# Changing a nanobody against flagellar protein FlgN

The target is flagellar protein FlgN from Anaerosalibacter massiliensis: MVTFKEELMRILEKQLDLLINLDRVVVEKTELIIDNDVDRLNEMITKEERLIDKIASLELEREHLLDSWGITKEMPLSTIISEMPGEKKDIEILREKLCNILISIDEKNKTNNFLIKDSLEWIEFNLNLMTNATTPYIYGNENKKTSSKNNFFDRQV

The starting nanobody, numbered sequentially like the target: QVQLQESGGGLVQAGGSLRLSCAASGSVSSIYLMGWYRQAPGKQRELLASIFESGKTSYADSVKDRFTISRDNAKNTVYLQINSLKPEDTAVYYCNSLAADDSEELYAYWGQGTQVTVSS

Predicted structure:
Amino acid sequence: MVTFKEELMRILEKQLDLLINLDRVVVEKTELIIDNDVDRLNEMITKEERLIDKIASLELEREHLLDSWGITKEMPLSTIISEMPGEKKDIEILREKLCNILISIDEKNKTNNFLIKDSLEWIEFNLNLMTNATTPYIYGNENKKTSSKNNFFDRQV
Amino acid sequence: QVQLQESGGGLVQAGGSLRLSCAASGSVSSIYLMGWYRQAPGKQRELLASIFESGKTSYADSVKDRFTISRDNAKNTVYLQINSLKPEDTAVYYCNSLAADDSEELYAYWGQGTQVTVSS
């Protein structure tokens, strides 16, 4: 029998690995823009898009896992962890690492790509980086990525 | 080992109300989360509402205006108040629990379900 904490940490660790790779891609992209290296920039944009697609697929997996355990997709990760009984230092450290890498990517990518920004906002929303809501939607009543203005989800549809 | 027993289902006319109950018994050290699902004929099981030991709740959008979840921690019992019932609410309603054993590991437990039938 696999525990709830084990399943959740497995998905979050995979998300962290992909985000670390995306952070490297964002750094390389900025350098290629500065150097005006159009051919390598195009290759890096393609790599970035592939990473974003994998991150989106893991986020759907996380939503399905949470649903199967009785947790609605709107529940922030910080709430899920704070309500856990027992020792939770390891999963809290993982949440902090995810938060830190998301902030790092956002800071590096302010001018580069709104597709990455949309993916980060969705993850931040679900990881409880918003100050005042468990289900904040940036632009309205749908409260979901289908109402998002980012091209990341439009490309998948 | 935890056993979940639902009660309170039955036949009700549209516009009516029901209160479902789910009692947890057996060898359990703590109950992290309790919740309610339903499954209508030919449809997938749907998460409706959940409640943490702290009392914090979450609801599916489809039911948040009509359904209320609550719990009595002393009785290890969760309730689902279902108001303004519609024929489309006809389904088997299942209780679910994430509970810790002595090792503080969380396991999922399911009830057998209780039928709710809403007549027009």
């Amino acid at each position: 029998m696999v525990t709830f904490k084990e399943e959740l940490m497995r998905i979050l660790e995979k998300q962290l690995d992909l985000l670390i790779n995306l952070d490297r891609v964002v750094v390389e992209k900025t350098e290629l823009i500065i150097d005006n290296d159009v051919d390598r920039l195009n290759e890096m944009i393609t790599k970035e898009e592939r990473l974003i697609d994998k991150i989106a697929s893991l986020e759907l997996e996380r939503e399905h896992l949470l649903d199967s355990w009785g947790i609605t997709k709107e529940m922030p990760l910080s709430t899920i962890i704070s309500e856990m009984p027992g020792e939770k230092k390891d999963i809290e450290i993982l949440r902090e690492k995810l938060c830190n890498i998301l902030i790092s990517i956002d800071e590096k990518n302010k001018t580069n790509n709104f597709l990455i920004k949309d993916s980060l906002e969705w993850i931040e929303f679900n990881l409880n980086l918003m100050t005042n809501a468990t289900t904040p939607y940036i632009y309205g009543n749908e409260n979901k990525k289908t109402s998002s203005k980012n091209n990341f989800f439009d490309r998948q549809v | 080992q935890v056993q979940l027993q639902e009660s309170g289902g039955g036949l009700v006319q549209a516009g009516g109300s029901l209160r479902l109950s789910c009692a947890a018994s057996g060898s359990v050290s703590s109950i992290y989360l309790m919740g309610w699902y339903r499954q209508a004929p030919g449809k997938q099981r749907e998460l409706l509402a959940s409640i943490f030991e702290s009392g914090k709740t979450s609801y599916a959008d489809s039911v948040k205006d009509r359904f209320t979840i609550s719990r009595d921690n002393a009785k290890n019992t969760v309730y689902l108040q279902i108001n303004s019932l519609k024929p489309e609410d006809t389904a088997v309603y299942y209780c679910n629990s994430l509970a810790a054993d002595d090792s503080e590991e969380l396991y999922a437990y399911w009830g057998q379900g209780t039928q709710v039938t809403v007549s027009s």

Every structure and binding effect described here is computed, not measured.

## L33N

If L33N is made, predicted binding stays about the same. In CDR1, Leu33 rests against the target's loop residues Gly70 and Ile71, whereas Asn33 hydrogen-bonds to the backbone of target Trp69 and Gly70. Polar bonding seems to offset the lost packing, and Leu33 stays.

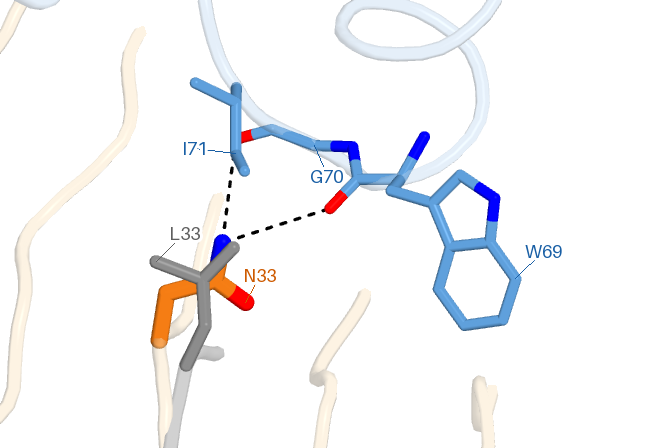
L33N beside target Trp69, Gly70 and Ile71, with the old side chain gray, the new one orange and target residues blue. Only one of the repeated predictions is pictured each time, with dashes for its possible hydrogen bonds; the text counts only contacts that most of the models share.

## K56V

With K56V, predicted binding improves, and this becomes the working design. Lys56 in CDR2 lies against the target's helical Thr79, while Val56 only brushes target Met75 and Glu83. These contacts do not explain the gain, though a short, nonpolar side chain may cost less to confine than a flexible, charged one.

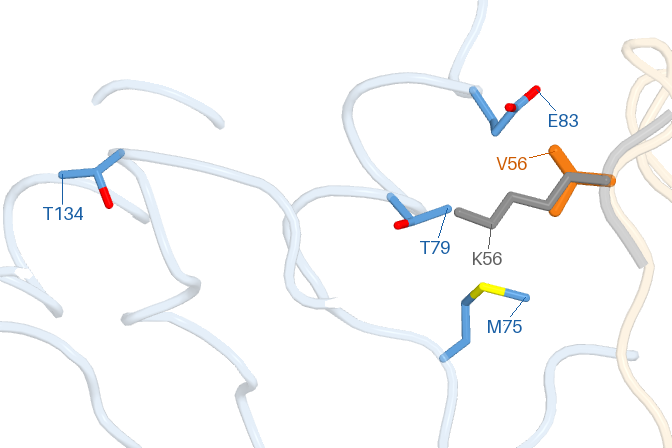
K56V with target Met75, Thr79, Glu83 and Thr134.

## E53I + V56H

The binder bearing E53I + V56H is expected to engage the target less tightly than the working design does. In CDR2, Glu53 has no lasting target contact and Val56 grazes target Met75 and Glu83. The variant cannot be placed reliably, so neither change can be singled out, and both are dropped.

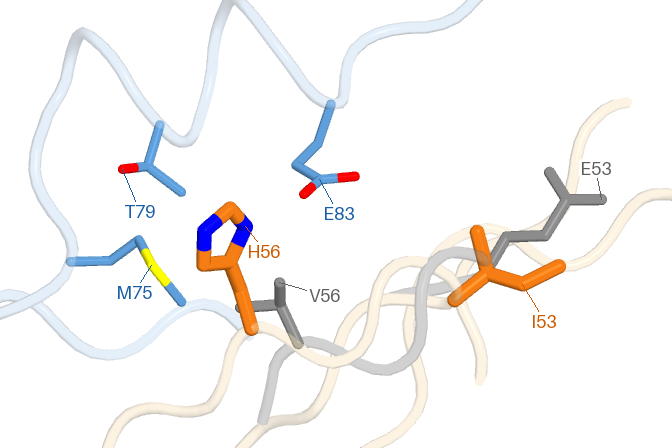
E53I + V56H near target Met75, Thr79 and Glu83.

## Y32K + L106N

For Y32K + L106N, the prediction is weaker binding. Tyr32 in CDR1 packs against target Phe4, Glu83, Met84 and Pro85 and hydrogen-bonds to the backbone of target Ile80. Leu106 in CDR3 also meets that proline. Polar replacements may suit this largely hydrophobic patch poorly, but no dependable pose emerges to show it. Neither is kept.

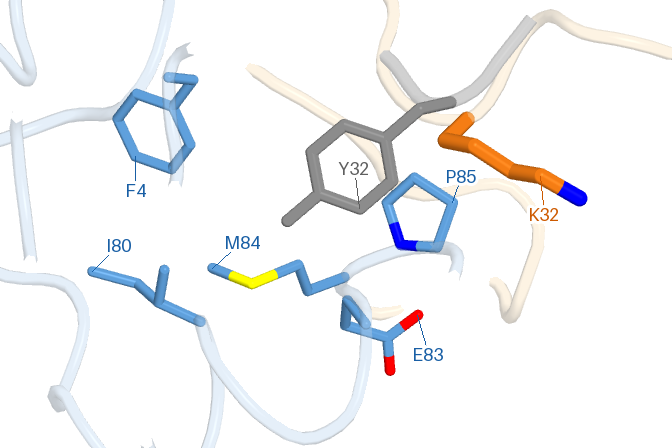
Y32K with target Phe4, Ile80, Glu83, Met84 and Pro85.

## Y32V + S58G

Predicted affinity after Y32V + S58G improves, and both changes enter the working design. Val32 gives up the tyrosine's broad contacts and just reaches target Glu83. In CDR2, Gly58 loses the serine's hydrogen bond and packing with target Thr72, only skimming it and Met75. Smaller residues may let the binder settle better, but the contacts do not account for the gain or reveal which change supplies it.

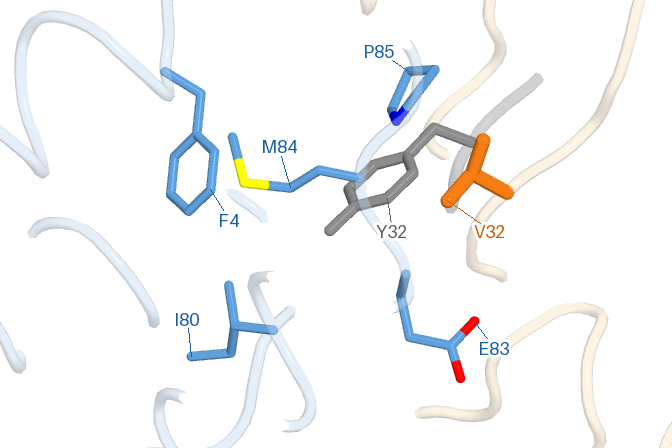
Y32V with target Phe4, Ile80, Glu83, Met84 and Pro85.

## S54Y

With S54Y, predicted binding goes down sharply. Ser54 in CDR2 hydrogen-bonds to Glu83 on a target helix, and the tyrosine variant finds no convincing pose. Tyrosine also has a hydroxyl, but its ring probably carries it too far out to preserve the bond. Ser54 stays.

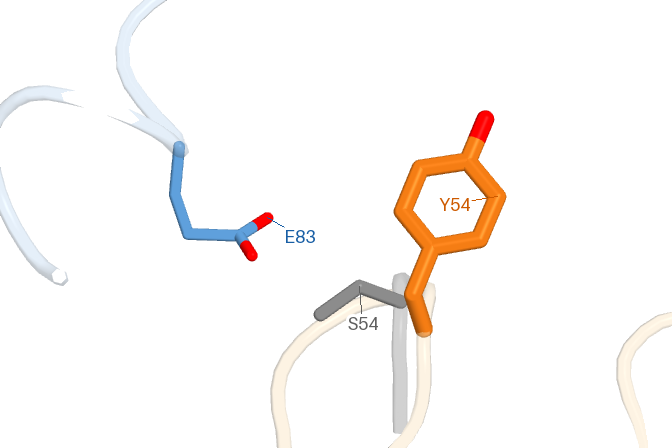
S54Y beside target Glu83.

## F52Y

If F52Y is made, modelled binding is compromised. Both rings at this CDR2 position pack against target Met75 and Glu83, and binder Val56 even gains contact with target Thr79. The contacts leave the loss unexplained, although burying a hydroxyl without a partner could be costly. Phe52 remains.

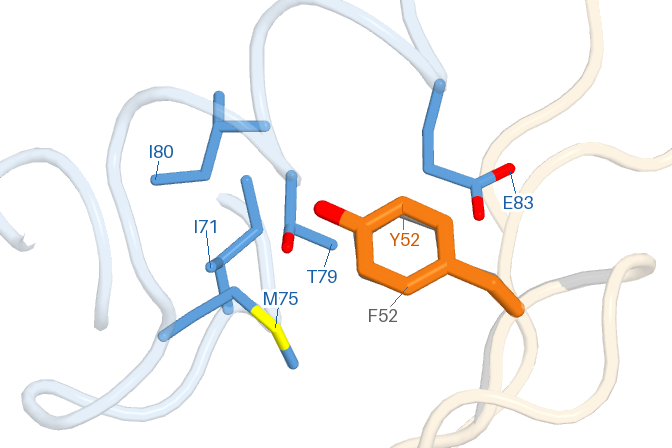
F52Y among target Ile71, Met75, Thr79, Ile80 and Glu83.

## S50R + L98P

Under S50R + L98P, predicted binding suffers badly, and the pair is discarded. Ser50 in CDR2 hydrogen-bonds to the backbone of target Gly70, and Leu98 in CDR3 leans on the target's helical Trp69. The variant has no trustworthy pose. Arginine could crowd the target loop, proline could distort CDR3, or both.

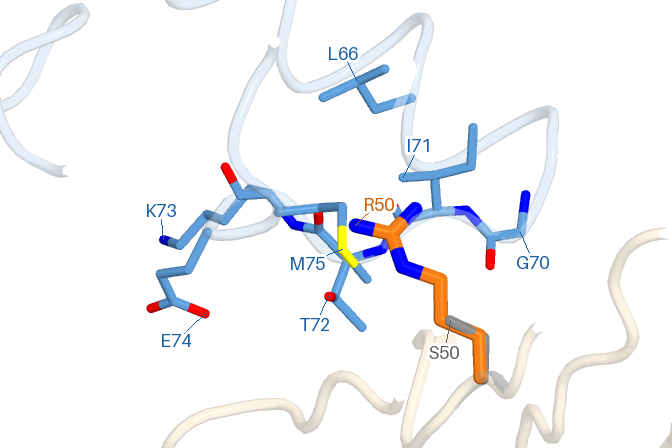
S50R laid onto the earlier design's pose, with target Leu66 and Gly70 through Met75.

## Y59S

The binder bearing Y59S is predicted to engage the target about as tightly as the working design does. Tyrosine and serine at this CDR2 position both make only glancing contact with target Thr72 and Glu74, suggesting that the ring contributes little. The working design keeps Tyr59.

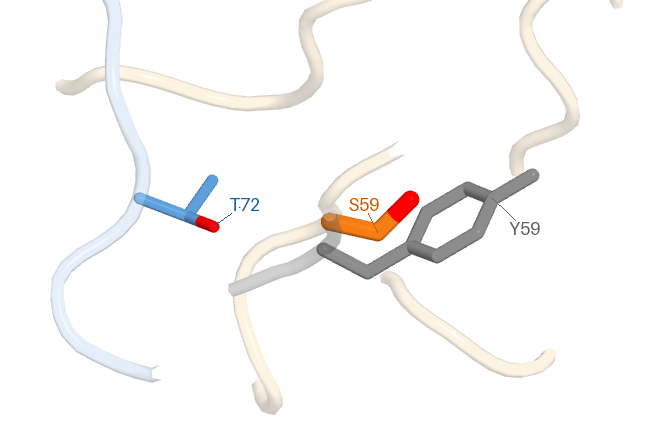
Y59S near target Thr72.

## S50D + E104D

For S50D + E104D, the prediction is stronger binding, and both changes are carried forward. Asp50 trades the serine's bond to target Gly70 for packing against target Thr72 and hydrogen bonds to its side chain and backbone. A carboxylate suits those hydroxyl and amide donors.

In CDR3, Asp104 loses the glutamate's bond to the backbone of target Gly86 but nestles against Pro85 and Gly86. Binder Val56 also gains packing on target Thr79. Asp50 is the plausible driver, though it is not tested alone.

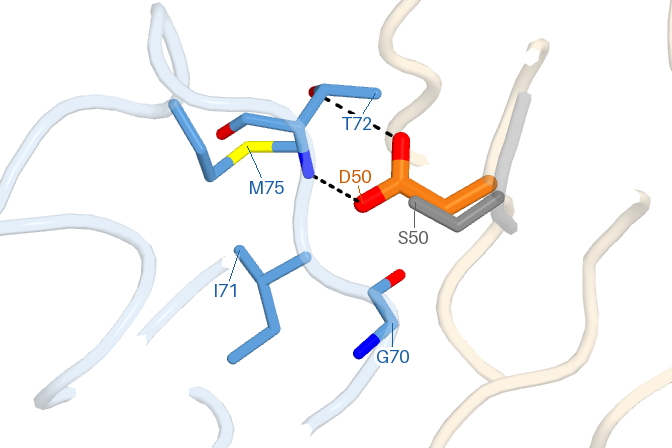
S50D with target Gly70, Ile71, Thr72 and Met75.

## D50S + D104G

Predicted affinity after D50S + D104G is reduced, so both aspartates stay. Ser50 returns to the backbone of target Gly70, giving up Thr72, and Gly104 scarcely reaches target Pro85. Binder Leu33 and Val56 also lose their packing on target Ile71 and Thr79, respectively. Either change could contribute to this looser fit.

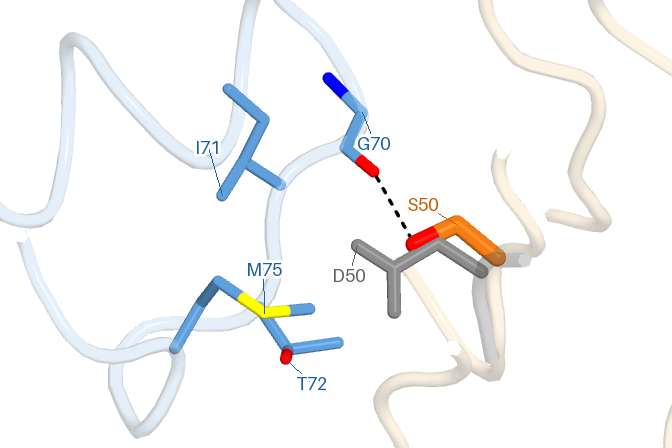
D50S with target Gly70, Ile71, Thr72 and Met75.

## S54D + N96S

With S54D + N96S, predicted binding drops steeply, and neither is kept. Asp54 replaces the hydrogen bond to target Glu83 with a nearby like charge, while Ser96 in CDR3 loses the asparagine's faint contact with target Gly70. The pose shifts, and binder Val56 and Ala100 come away from target Thr79 and Pro85. Charge repulsion is the likelier cause, though the pairing leaves this unproven.

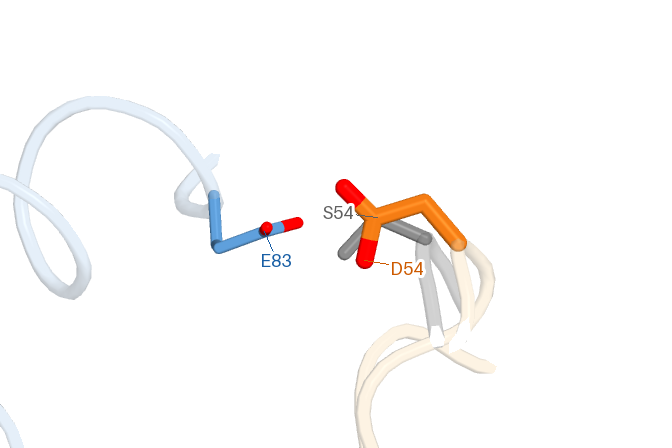
S54D beside target Glu83.

## T57K + A108P

If T57K + A108P is made, predicted binding is essentially untouched. Lys57 in CDR2 remains peripheral, brushing target Glu74 as well as Met75. Pro108 in CDR3 packs against target Trp69, where alanine has no steady contact.

Elsewhere, binder Val32 and Phe52 gain packing, the backbone of binder Tyr59 bonds to target Glu74, and binder Asp61 no longer sits near that like charge. These apparent gains bring no clear benefit, and the working design stands.

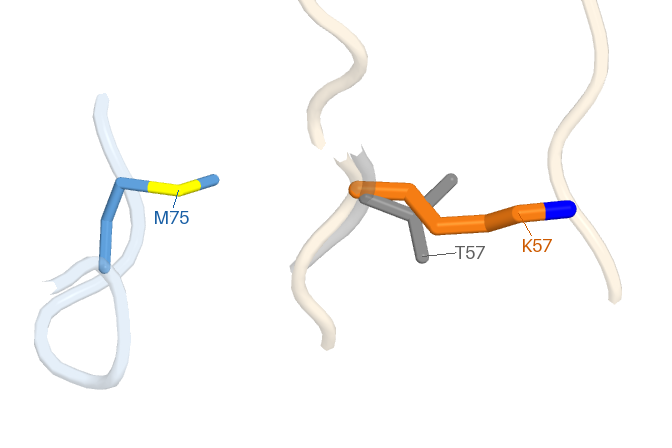
T57K near target Met75.

## E105W

With E105W, modelled binding suffers. Glu105 in CDR3 only grazes target Thr3, whereas Trp105 packs against it, and binder Phe52 gains contact with target Met84. The added contacts do not explain the decline, but a small polar threonine may offer too little shelter for an indole ring. Glu105 stays.

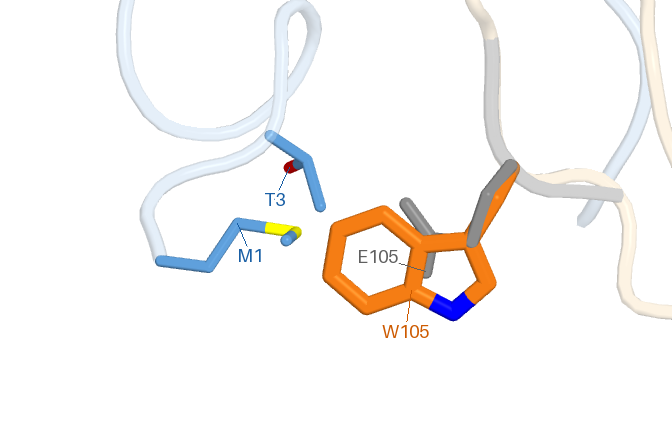
E105W with target Met1 and Thr3, the old binder laid onto the new pose.

## L106E

The binder bearing L106E is predicted to engage the target far less tightly than the working design does. Leu106 packs against target Phe4 and Pro85, and with glutamate the complex cannot be modelled confidently. This nonpolar patch probably cannot compensate for burying a charge, which agrees with the earlier loss involving Asn106. Leucine is retained.

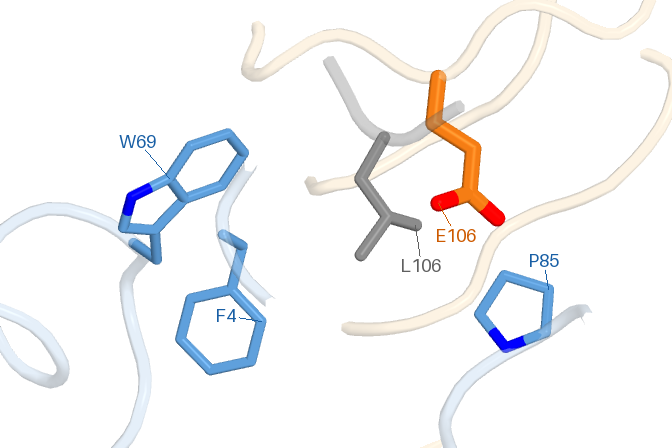
L106E laid onto the earlier design's pose, with target Phe4, Trp69 and Pro85.

## D50S + G58S

For D50S + G58S, the prediction is weaker binding, and the pair is set aside. Ser58 regains its hydrogen bond and packing with target Thr72, but Ser50 abandons that residue for the backbone of Gly70. Binder Val56 and Ala100 lose their hold on target Thr79 and Pro85. Aspartate at 50 seems to anchor this loop better than the two serines do.

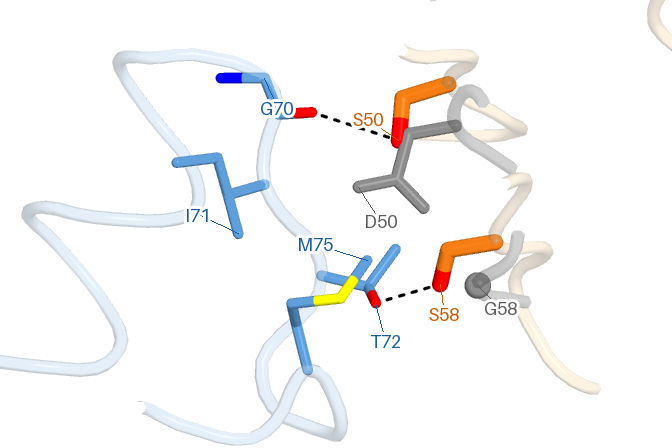
D50S + G58S with target Gly70, Ile71, Thr72 and Met75.

## E53R + Y107H

Predicted affinity after E53R + Y107H is about unchanged, so neither is adopted. Arg53 comes within light contact of target Glu83, which Glu53 does not, but forms no salt bridge. His107 in CDR3 skims target Trp69 as tyrosine does. Binder Val32, Phe52 and Glu105 gain packing to little effect.

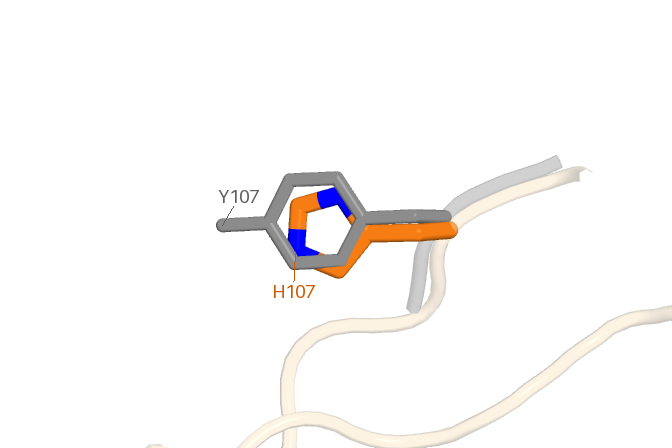
Y107H, with no target residue close enough to be drawn.

## The resulting design

The best design carries Y32V + S50D + K56V + S58G + E104D. It is predicted to bind far better than the start, with moderate confidence in the modelled interface.

Its sequence is: QVQLQESGGGLVQAGGSLRLSCAASGSVSSIVLMGWYRQAPGKQRELLADIFESGVTGYADSVKDRFTISRDNAKNTVYLQINSLKPEDTAVYYCNSLAADDSDELYAYWGQGTQVTVSS

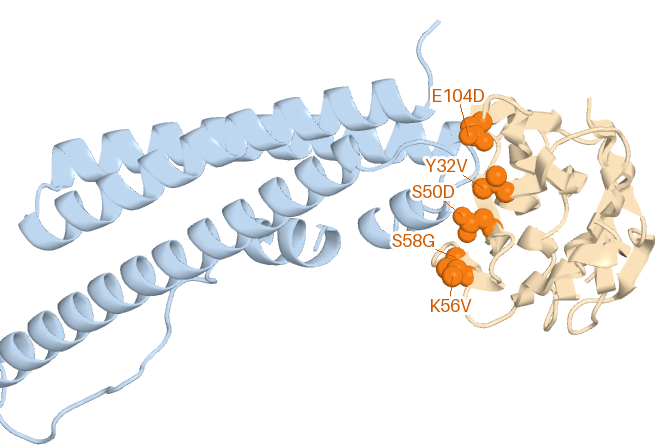
The final complex, with the target pale blue, the binder pale orange and side chains that differ from the start as orange spheres.

## What FlgN wants from a binder

Along the target's Gly70 to Thr72 loop, the predictions favor a short hydrogen-bond acceptor, Asp50, flanked by nonpolar Leu33 and framework Leu47. Framework Tyr37 bonds to the backbone of target Asp67 and Gly70, and framework Lys64 forms a salt bridge with target Glu74, though no framework position is varied.

Around target Met75, Thr79 and Glu83, the predictions favor a plain aromatic ring at binder position 52, a small hydroxyl donor at 54 and a compact hydrophobe at 56. In CDR3, Leu106 covers target Phe4 and Pro85, Leu98 meets target Trp69, and Ala100 and Asp104 sit against target Pro85. Small residues at binder positions 32 and 58 are favored as a pair.

The predictions argue against bulk or negative charge at binder position 54, a charge at 106, tyrosine at 52 and tryptophan at 105. Extra contacts alone do not reliably improve predicted binding to this target.